# A nanobody against a CMP/dCMP-type deaminase domain-containing protein

The starting design is a nanobody that meets its target, a CMP/dCMP-type deaminase domain-containing protein, with all three CDR loops. All structures and binding effects here are computed, not measured.

Target: MADETIVLNQLDEARLARQLKWDRRFLEIAQKVADWSKDPSTKVGTIIIDRNNRLVSTGYNGFPQGVLDLPERYNDRNAKYSMIIHSELNAIIFAKRDLRGYTLYSYPLQPCDRCAGPIIQTGIKRCVAPPCPPDKDTRWQKSFQVAQTMFKEAGVRLDLIELSPKYLGGISA

Starting nanobody: EVQLVESGGGVVQPGGSLRLSCVASRIPFRYYMFAWYRQTPGNQRDWLATIYSDGYTRYADSVKGRFTVSRDNAKNTVYLQMNSLRPEDTALYYCRDMNLGYWGQGTLVTVSS

Co-folded model of the target and the binder:
């Protein structure tokens, strides 16, 4: 009797390895998109990928197009919070197309509870982001747990995939 | 079904050492990152250390220099080497799969003087 569990595990591992390779590539693009943000403290980037691994949209957090990027607005927490659009929302809005079945990549953190709703309503089926660093922010833990609950109930898969700091800081070529 | 099983807890004198193990099953272990946490009664779980799939590590300030996280991909096992143990290290120790979010059952460490 052959051990079909060993064979199935090897096939699942190969599929996961290919998925992780592409997920890391797309998270690196989201990281580069995040660098375009003018927010001096929090830079977030999002990309949206179709079912064929094609880039459909990008977004970073920032003020709406045409709203002036005045330094005093970025220095005033109330003004910034009121005017800023999250990277996920920008990517969704700029896509200008049906997003059903697509995958959203967010860097450096998963979508918050306020972005989870719009993501669900687009029909996006999968979100990918790094895990929240456990040493960095317990204040966001509740929002992220709410978002995870919403995604699970709505059938949106959330995959937490880390880009190692060794990878990000150590490689040129 | 994913399972994480911690072991190696026990009673040790202050200044002593213990090595905890966390065996993961039904998970593509070599591609995933893991973390160790600990918990005292009535408190939230405190993060201690993280190990990435490529072996990169990070530590909480409270344990840096005393604790070392490592992994053995051939055995699907994450380790926590705890040296120079103090009474305040007494806690229930958990490992966690950071990609899927699963927790182990915990292993008790008691540092008694």
């Amino acid at each position: 009797m052959a051990d079909e569990t060993i064979v199935l595990n090897q096939l699942d591992e190969a599929r996961l390895a290919r998925q992780l390779k592409w997920d890391r590539r797309f998270l690196e693009i989201a990281q580069k998109v995040a660098d375009w943000s003018k927010d001096p403290s929090t830079k977030v980037g999002t990309i949206i990928i179709d079912r064929n691994n094609r880039l459909v949209s990008t977004g970073y957090n920032g003020f709406p197009q045409g709203v002036l990027d005045l330094p005093e607005r970025y220095n005033d927490r109330n003004a910034k919070y009121s005017m800023i659009i999250h990277s996920e929302l920008n990517a969704i809005i700029f896509a200008k197309r049906d997003l059903r079945g697509y995958t959203l990549y967010s860097y450096p953190l998963q979508p918050c509870d306020r972005c989870a709703g719009p993501i669900i309503q687009t029909g996006i089926k999968r979100c990918v982001a790094p895990p929240c660093p456990p040493d960095k922010d317990t204040r966001w833990q509740k929002s992220f747990q709410v978002a995870q609950t919403m995604f699970k109930e709505a059938g949106v898969r959330l995959d937490l995939i880390e880009l190692s700091p060794k990878y990000l800081g150590g490689i040129s070529a | 079904e994913v399972q994480l099983v911690e072991s190696g807890g026990g009673v040790v004198q202050p200044g002593g050492s213990l090595r905890l193990s966390c065996v993961a099953s039904r998970i593509p272990f070599r591609y995933y990152m893991f973390a160790w946490y600990r918990q005292t009664p009535g408190n939230q779980r405190d993060w201690l250390a993280t190990i990435y799939s490529d072996g990169y590590t990070r530590y909480a300030d409270s344990v840096k220099g005393r604790f070392t996280v490592s992994r053995d991909n051939a055995k699907n096992t994450v380790y926590l080497q705890m040296n120079s143990l103090r009474p305040e290290d007494t806690a229930l120790y958990y490992c966690r799969d950071m990609n899927l979010g699963y927790w182990g059952q915990g292993t008790l460490v008691t540092v008694s003087s």

Numbering is sequential along each chain, following no antibody scheme. In CDR1, P28, Y31 and Y32 lie along the target helix bearing L16 and L20, while R30 pairs with target E13. CDR2 covers target S164 to K166, and its R58 pairs with target D135. In CDR3, N99 hydrogen-bonds to the backbone of target L160. This design is the first current lead.

## The salt bridges and their surroundings

Q: Does the Y31W+Y52N+R58K mutant hold the target as well as the start?

A: No, it is predicted to hold far less well. No reliable pose emerges, so contacts cannot say which change is responsible.

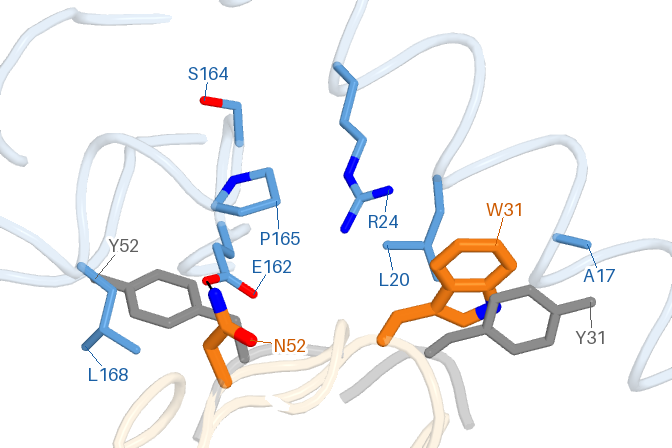
Y52N and Y31W near target L20, E162 and P165, with old side chains gray, new ones orange and target residues blue. These views use one predicted model apiece and draw its polar contacts as dashes; the text counts only contacts that most of the models share.

Q: Would I regret ordering R30K+R58K+N99S?

A: No, predicted binding improves, making this the current lead. The lysines keep the salt bridges to target E13 and D135, and S99 keeps the bond to target L160. The pose shifts, so shorter side chains may seat the binder better, though no change is isolated.

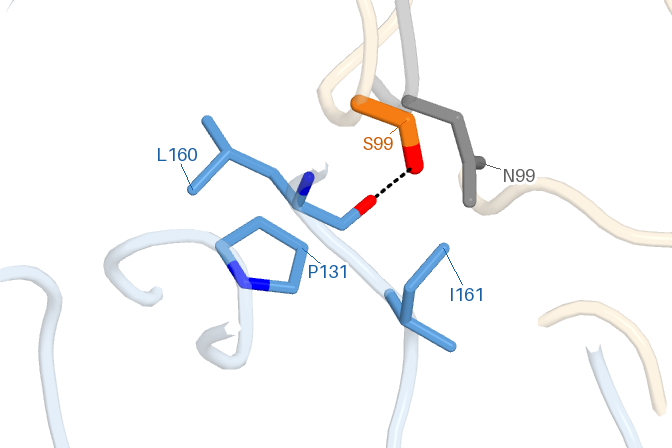
N99S beside target P131, L160 and I161.

## Around target E162 and the nearby prolines

Q: Does M33A+Y56S+M98L reduce affinity?

A: Yes, predicted affinity drops sharply. A33 still touches target E162 but loses methionine's contact with target P131 and the backbone hydrogen bond to E162, a plausible cost. S56 only grazes target P165, and L98 keeps contact with target P134.

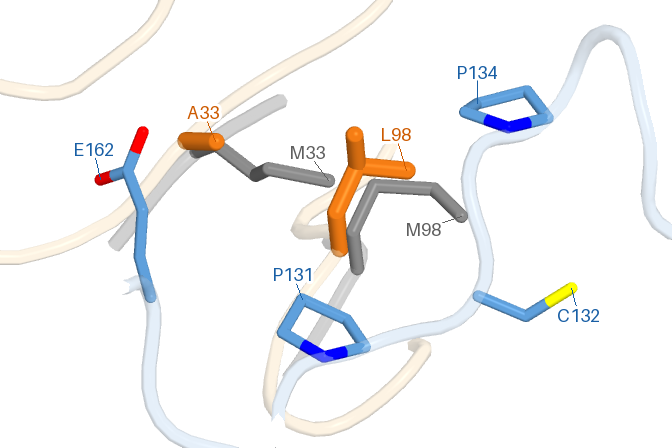
M98L and M33A with target P131, P134 and E162.

Q: Where does S53T+Y56F+S99G belong: stronger, weaker or unchanged?

A: Much weaker, by prediction, with no trustworthy placement. In the current lead, S53 hydrogen-bonds to target E162 and S99 to target L160. Threonine's extra methyl may crowd the first site, and glycine lacks a hydroxyl for the second.

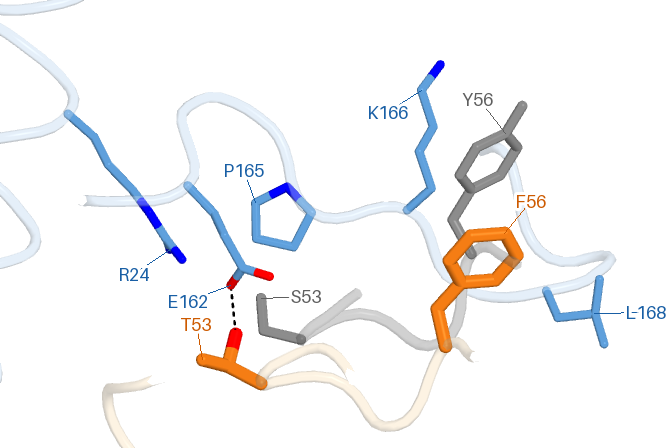
S53T and Y56F near target R24, E162 and P165.

Q: Does binding rise after M33D+A35T+Y56N?

A: No, computed binding falls steeply, and the pose is uncertain. Aspartate puts a negative charge where M33 touches acidic target E162, so repulsion is one possible cause.

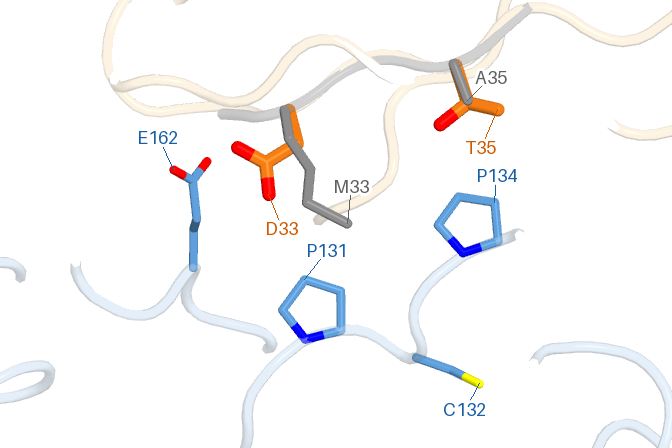
M33D and A35T, laid onto the earlier design's pose, near target P131, P134 and E162.

## CDR1 and the target's helical face

Q: Does K30L+Y32G+D54G hold on as well as the current lead?

A: No, its modelled hold is far weaker, without a settled pose. Leucine cannot reproduce K30's salt bridge to target E13, and the glycines may make the loops too flexible.

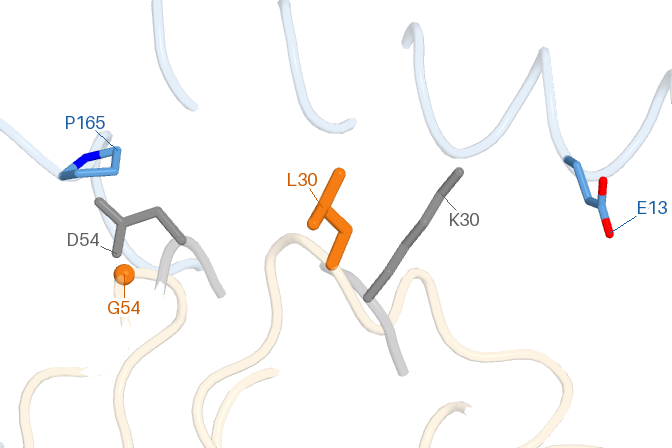
D54G and K30L with target E13 and P165.

Q: Is P28F+G101L an order I would regret?

A: No, binding is expected to improve, and it becomes the current lead. F28 extends proline's contact with target L16 to D12 and E13. L101 reaches target L160, whereas glycine has no steady partner. The added packing seems to outweigh losing M98's contact with target P134 and the hydrogen bonds from binder M33 and S99.

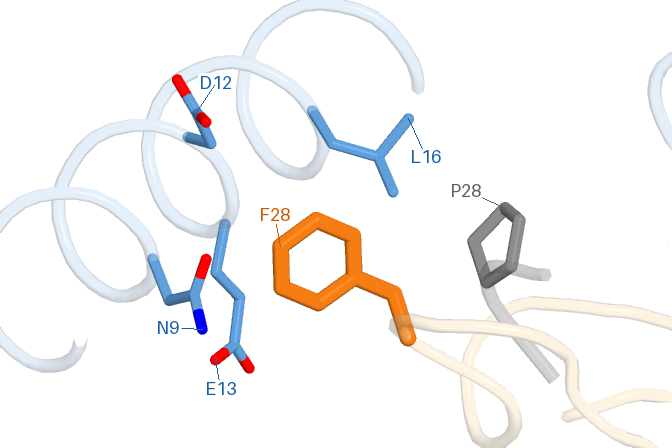
P28F beside target N9, D12, E13 and L16.

Q: Does F29L+Y32F+M98L lower affinity?

A: No, predicted affinity increases, and this mutant takes over as the current lead. Where Y32 only brushes the target, F32 nestles against target L8, L16 and L20, a greasy patch that probably favors a ring without a hydroxyl. Position 98 moves from target P131 to P134, while position 29 makes no steady contact either way.

The pose also shifts. S99 gains hydrogen bonds to target L160 and V2 meets target N9, while Y52 leaves target S164 and P165, and D54 loses its bond to target S164. No change can take the credit alone.

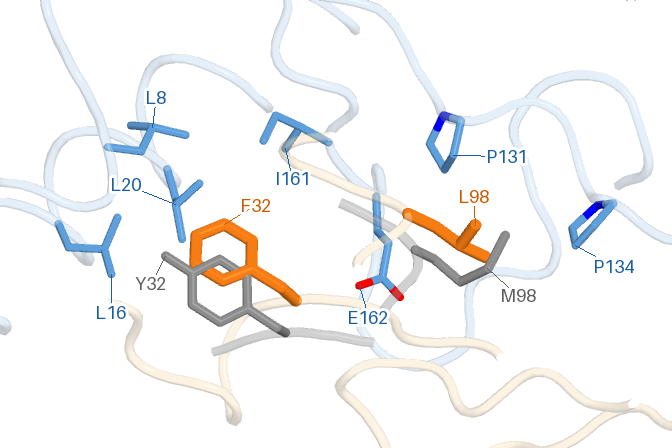
Y32F and M98L with target L8, L16, L20 and P134.

Q: Is F32W+K58R+L101F a stronger binder, a weaker one or neither?

A: A much weaker one, as modelled. W32 and F101 keep their predecessors' partners, but F28 loses target D12. R58 retains the bridge to target D135 while approaching positively charged target K136. Crowding and repulsion could both contribute.

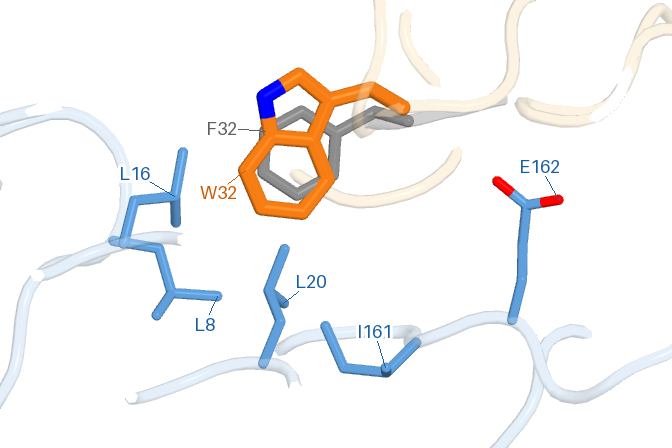
F32W among target L8, L16 and L20.

## The target's strand and adjoining loop

Q: Does binding go up with Y52W+L100S+L101F?

A: No, it is predicted to fall a long way. S100 gives up leucine's contacts with target L8 and D159, W52 trades target Y167 for E162, and F101 keeps the same neighbors. Binder V2 loses its contact and S99 its backbone-to-backbone bond. These losses apparently outweigh M33's regained bond to target E162.

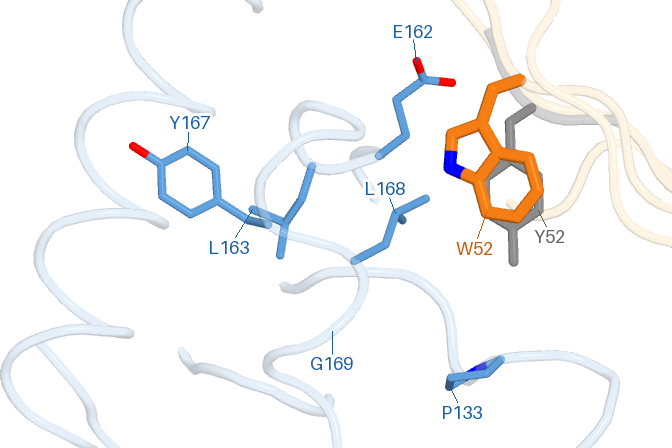
Y52W near target E162, Y167 and L168.

Q: Does Y31L+S53K+S99M keep the current lead's grip?

A: No, the predicted grip is far poorer, and its placement is unresolved. Each change removes a hydroxyl from a residue that hydrogen-bonds to the target, at E13, E162 and L160 respectively, which may explain the drop.

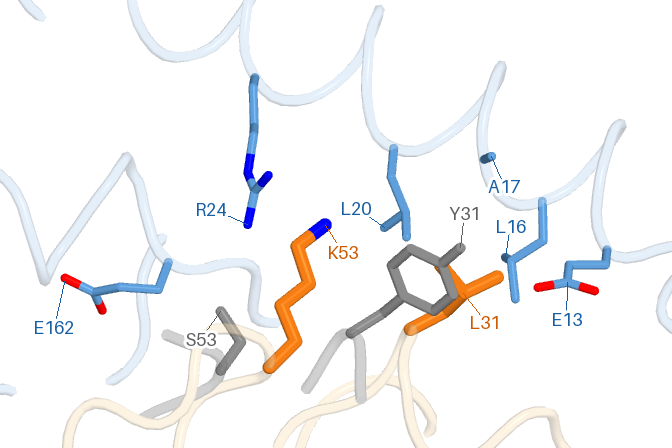
Y31L and S53K with target E13, L20, R24 and E162.

Q: Would ordering F32M+Y52V+L101A bring regret?

A: Probably; computed binding gets much worse, with no dependable pose. Losing two rings and shortening a leucine likely thins the packing against target L16, Y167, L160 and their neighbors.

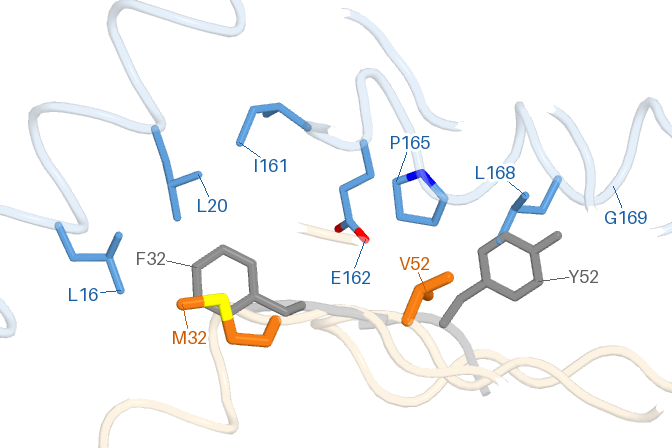
Y52V and F32M near target L16, L20 and L168.

## Polar contacts across the interface

Q: Does F28D+D54E cost affinity?

A: Yes, modelled affinity decreases greatly. D28 loses the ring's contacts with target D12, E13 and L16, perhaps repelled by the two acids. The longer E54 still touches target P165 but loses the hydrogen bond to target K166's backbone.

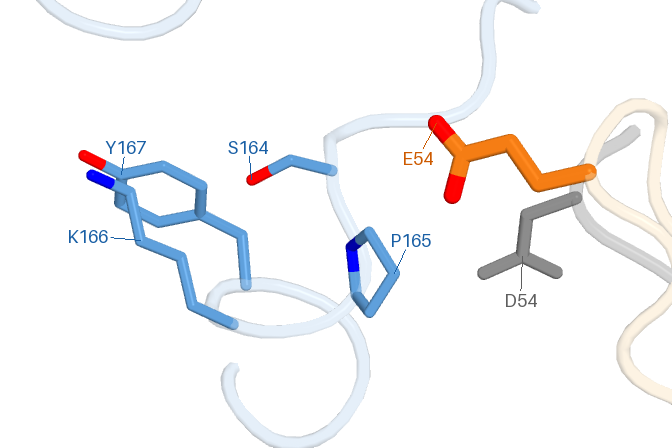
D54E beside target S164, P165 and K166.

Q: Which bin fits K30Y+S99L: stronger, weaker or no change?

A: Weaker, by a wide predicted margin, and no convincing pose appears. Tyrosine lacks the charge to pair with target E13, and leucine has no hydroxyl for target L160's backbone. Either could matter.

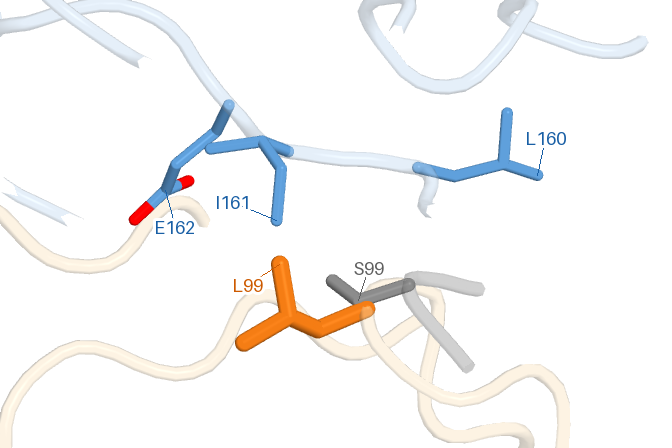
S99L with target L160, I161 and E162.

Q: Does M33A+S99N+L100F raise binding?

A: No, predicted binding falls heavily. A33 gains a backbone bond to target E162 but loses methionine's packing. N99 still bonds to target L160, though no longer backbone to backbone. F100 loses target L8 and only skims target D159, and V2 leaves target N9. Together, these suggest a looser fit along the strand.

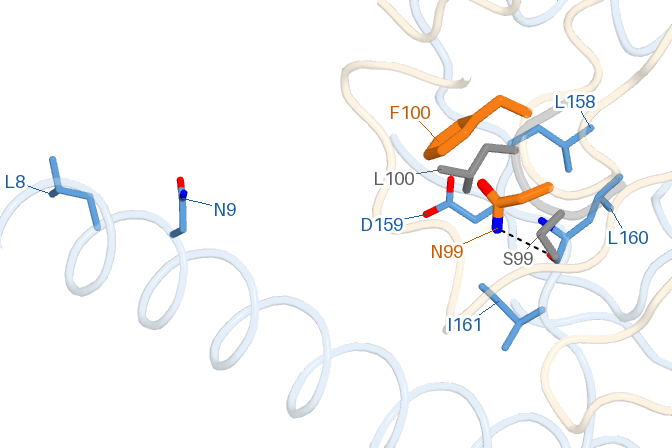
S99N and L100F near target L8, D159 and L160.

Q: Does Y52N+K58L+L98S hold the target as well as before?

A: No, it is expected to hold far less well, and cannot be placed reliably. L58 cannot form a salt bridge with target D135, and small polar side chains probably substitute poorly for those touching target Y167, L168 and P134.

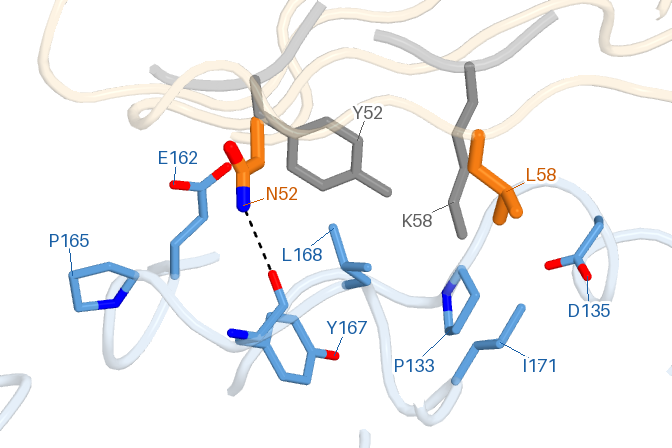
Y52N and K58L with target D135, Y167 and L168.

## The whole interface

The best design carries P28F+F29L+R30K+Y32F+R58K+M98L+N99S+G101L. It is predicted to bind far better than the start, with a confidently modelled interface.

Its sequence: EVQLVESGGGVVQPGGSLRLSCVASRIFLKYFMFAWYRQTPGNQRDWLATIYSDGYTKYADSVKGRFTVSRDNAKNTVYLQMNSLRPEDTALYYCRDLSLLYWGQGTLVTVSS

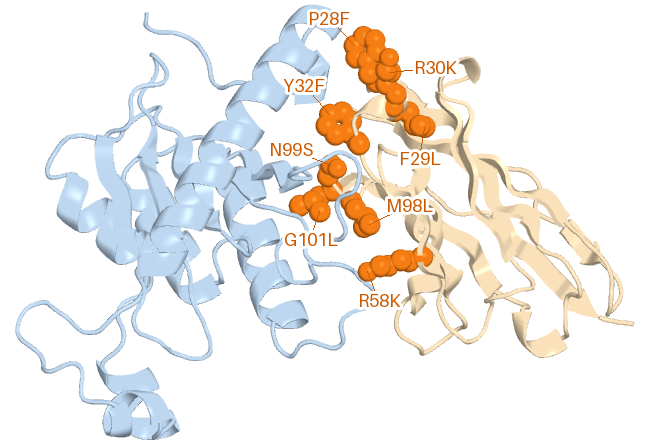
The final complex, with the target pale blue, the binder pale orange and side chains that differ from the start as orange spheres.

The predictions favor aromatic binder residues F28, Y31 and F32 against the target's helical face, and Y52 against target Y167 and L168. They favor nonpolar M33 and L98 beside target P131 and P134, and leucines at binder positions 100 and 101 along the target strand. Short polar S53, D54 and S99 supply hydrogen bonds to target E162, K166 and L160, while K30 and K58 pair with target E13 and D135.

They disfavor mutants with acids at binder positions 28 or 33, bulkier rings at 32, 52, 100 or 101, or stripped-out salt bridges and hydroxyls. Because every mutant combines changes, each preference at a single position remains an inference.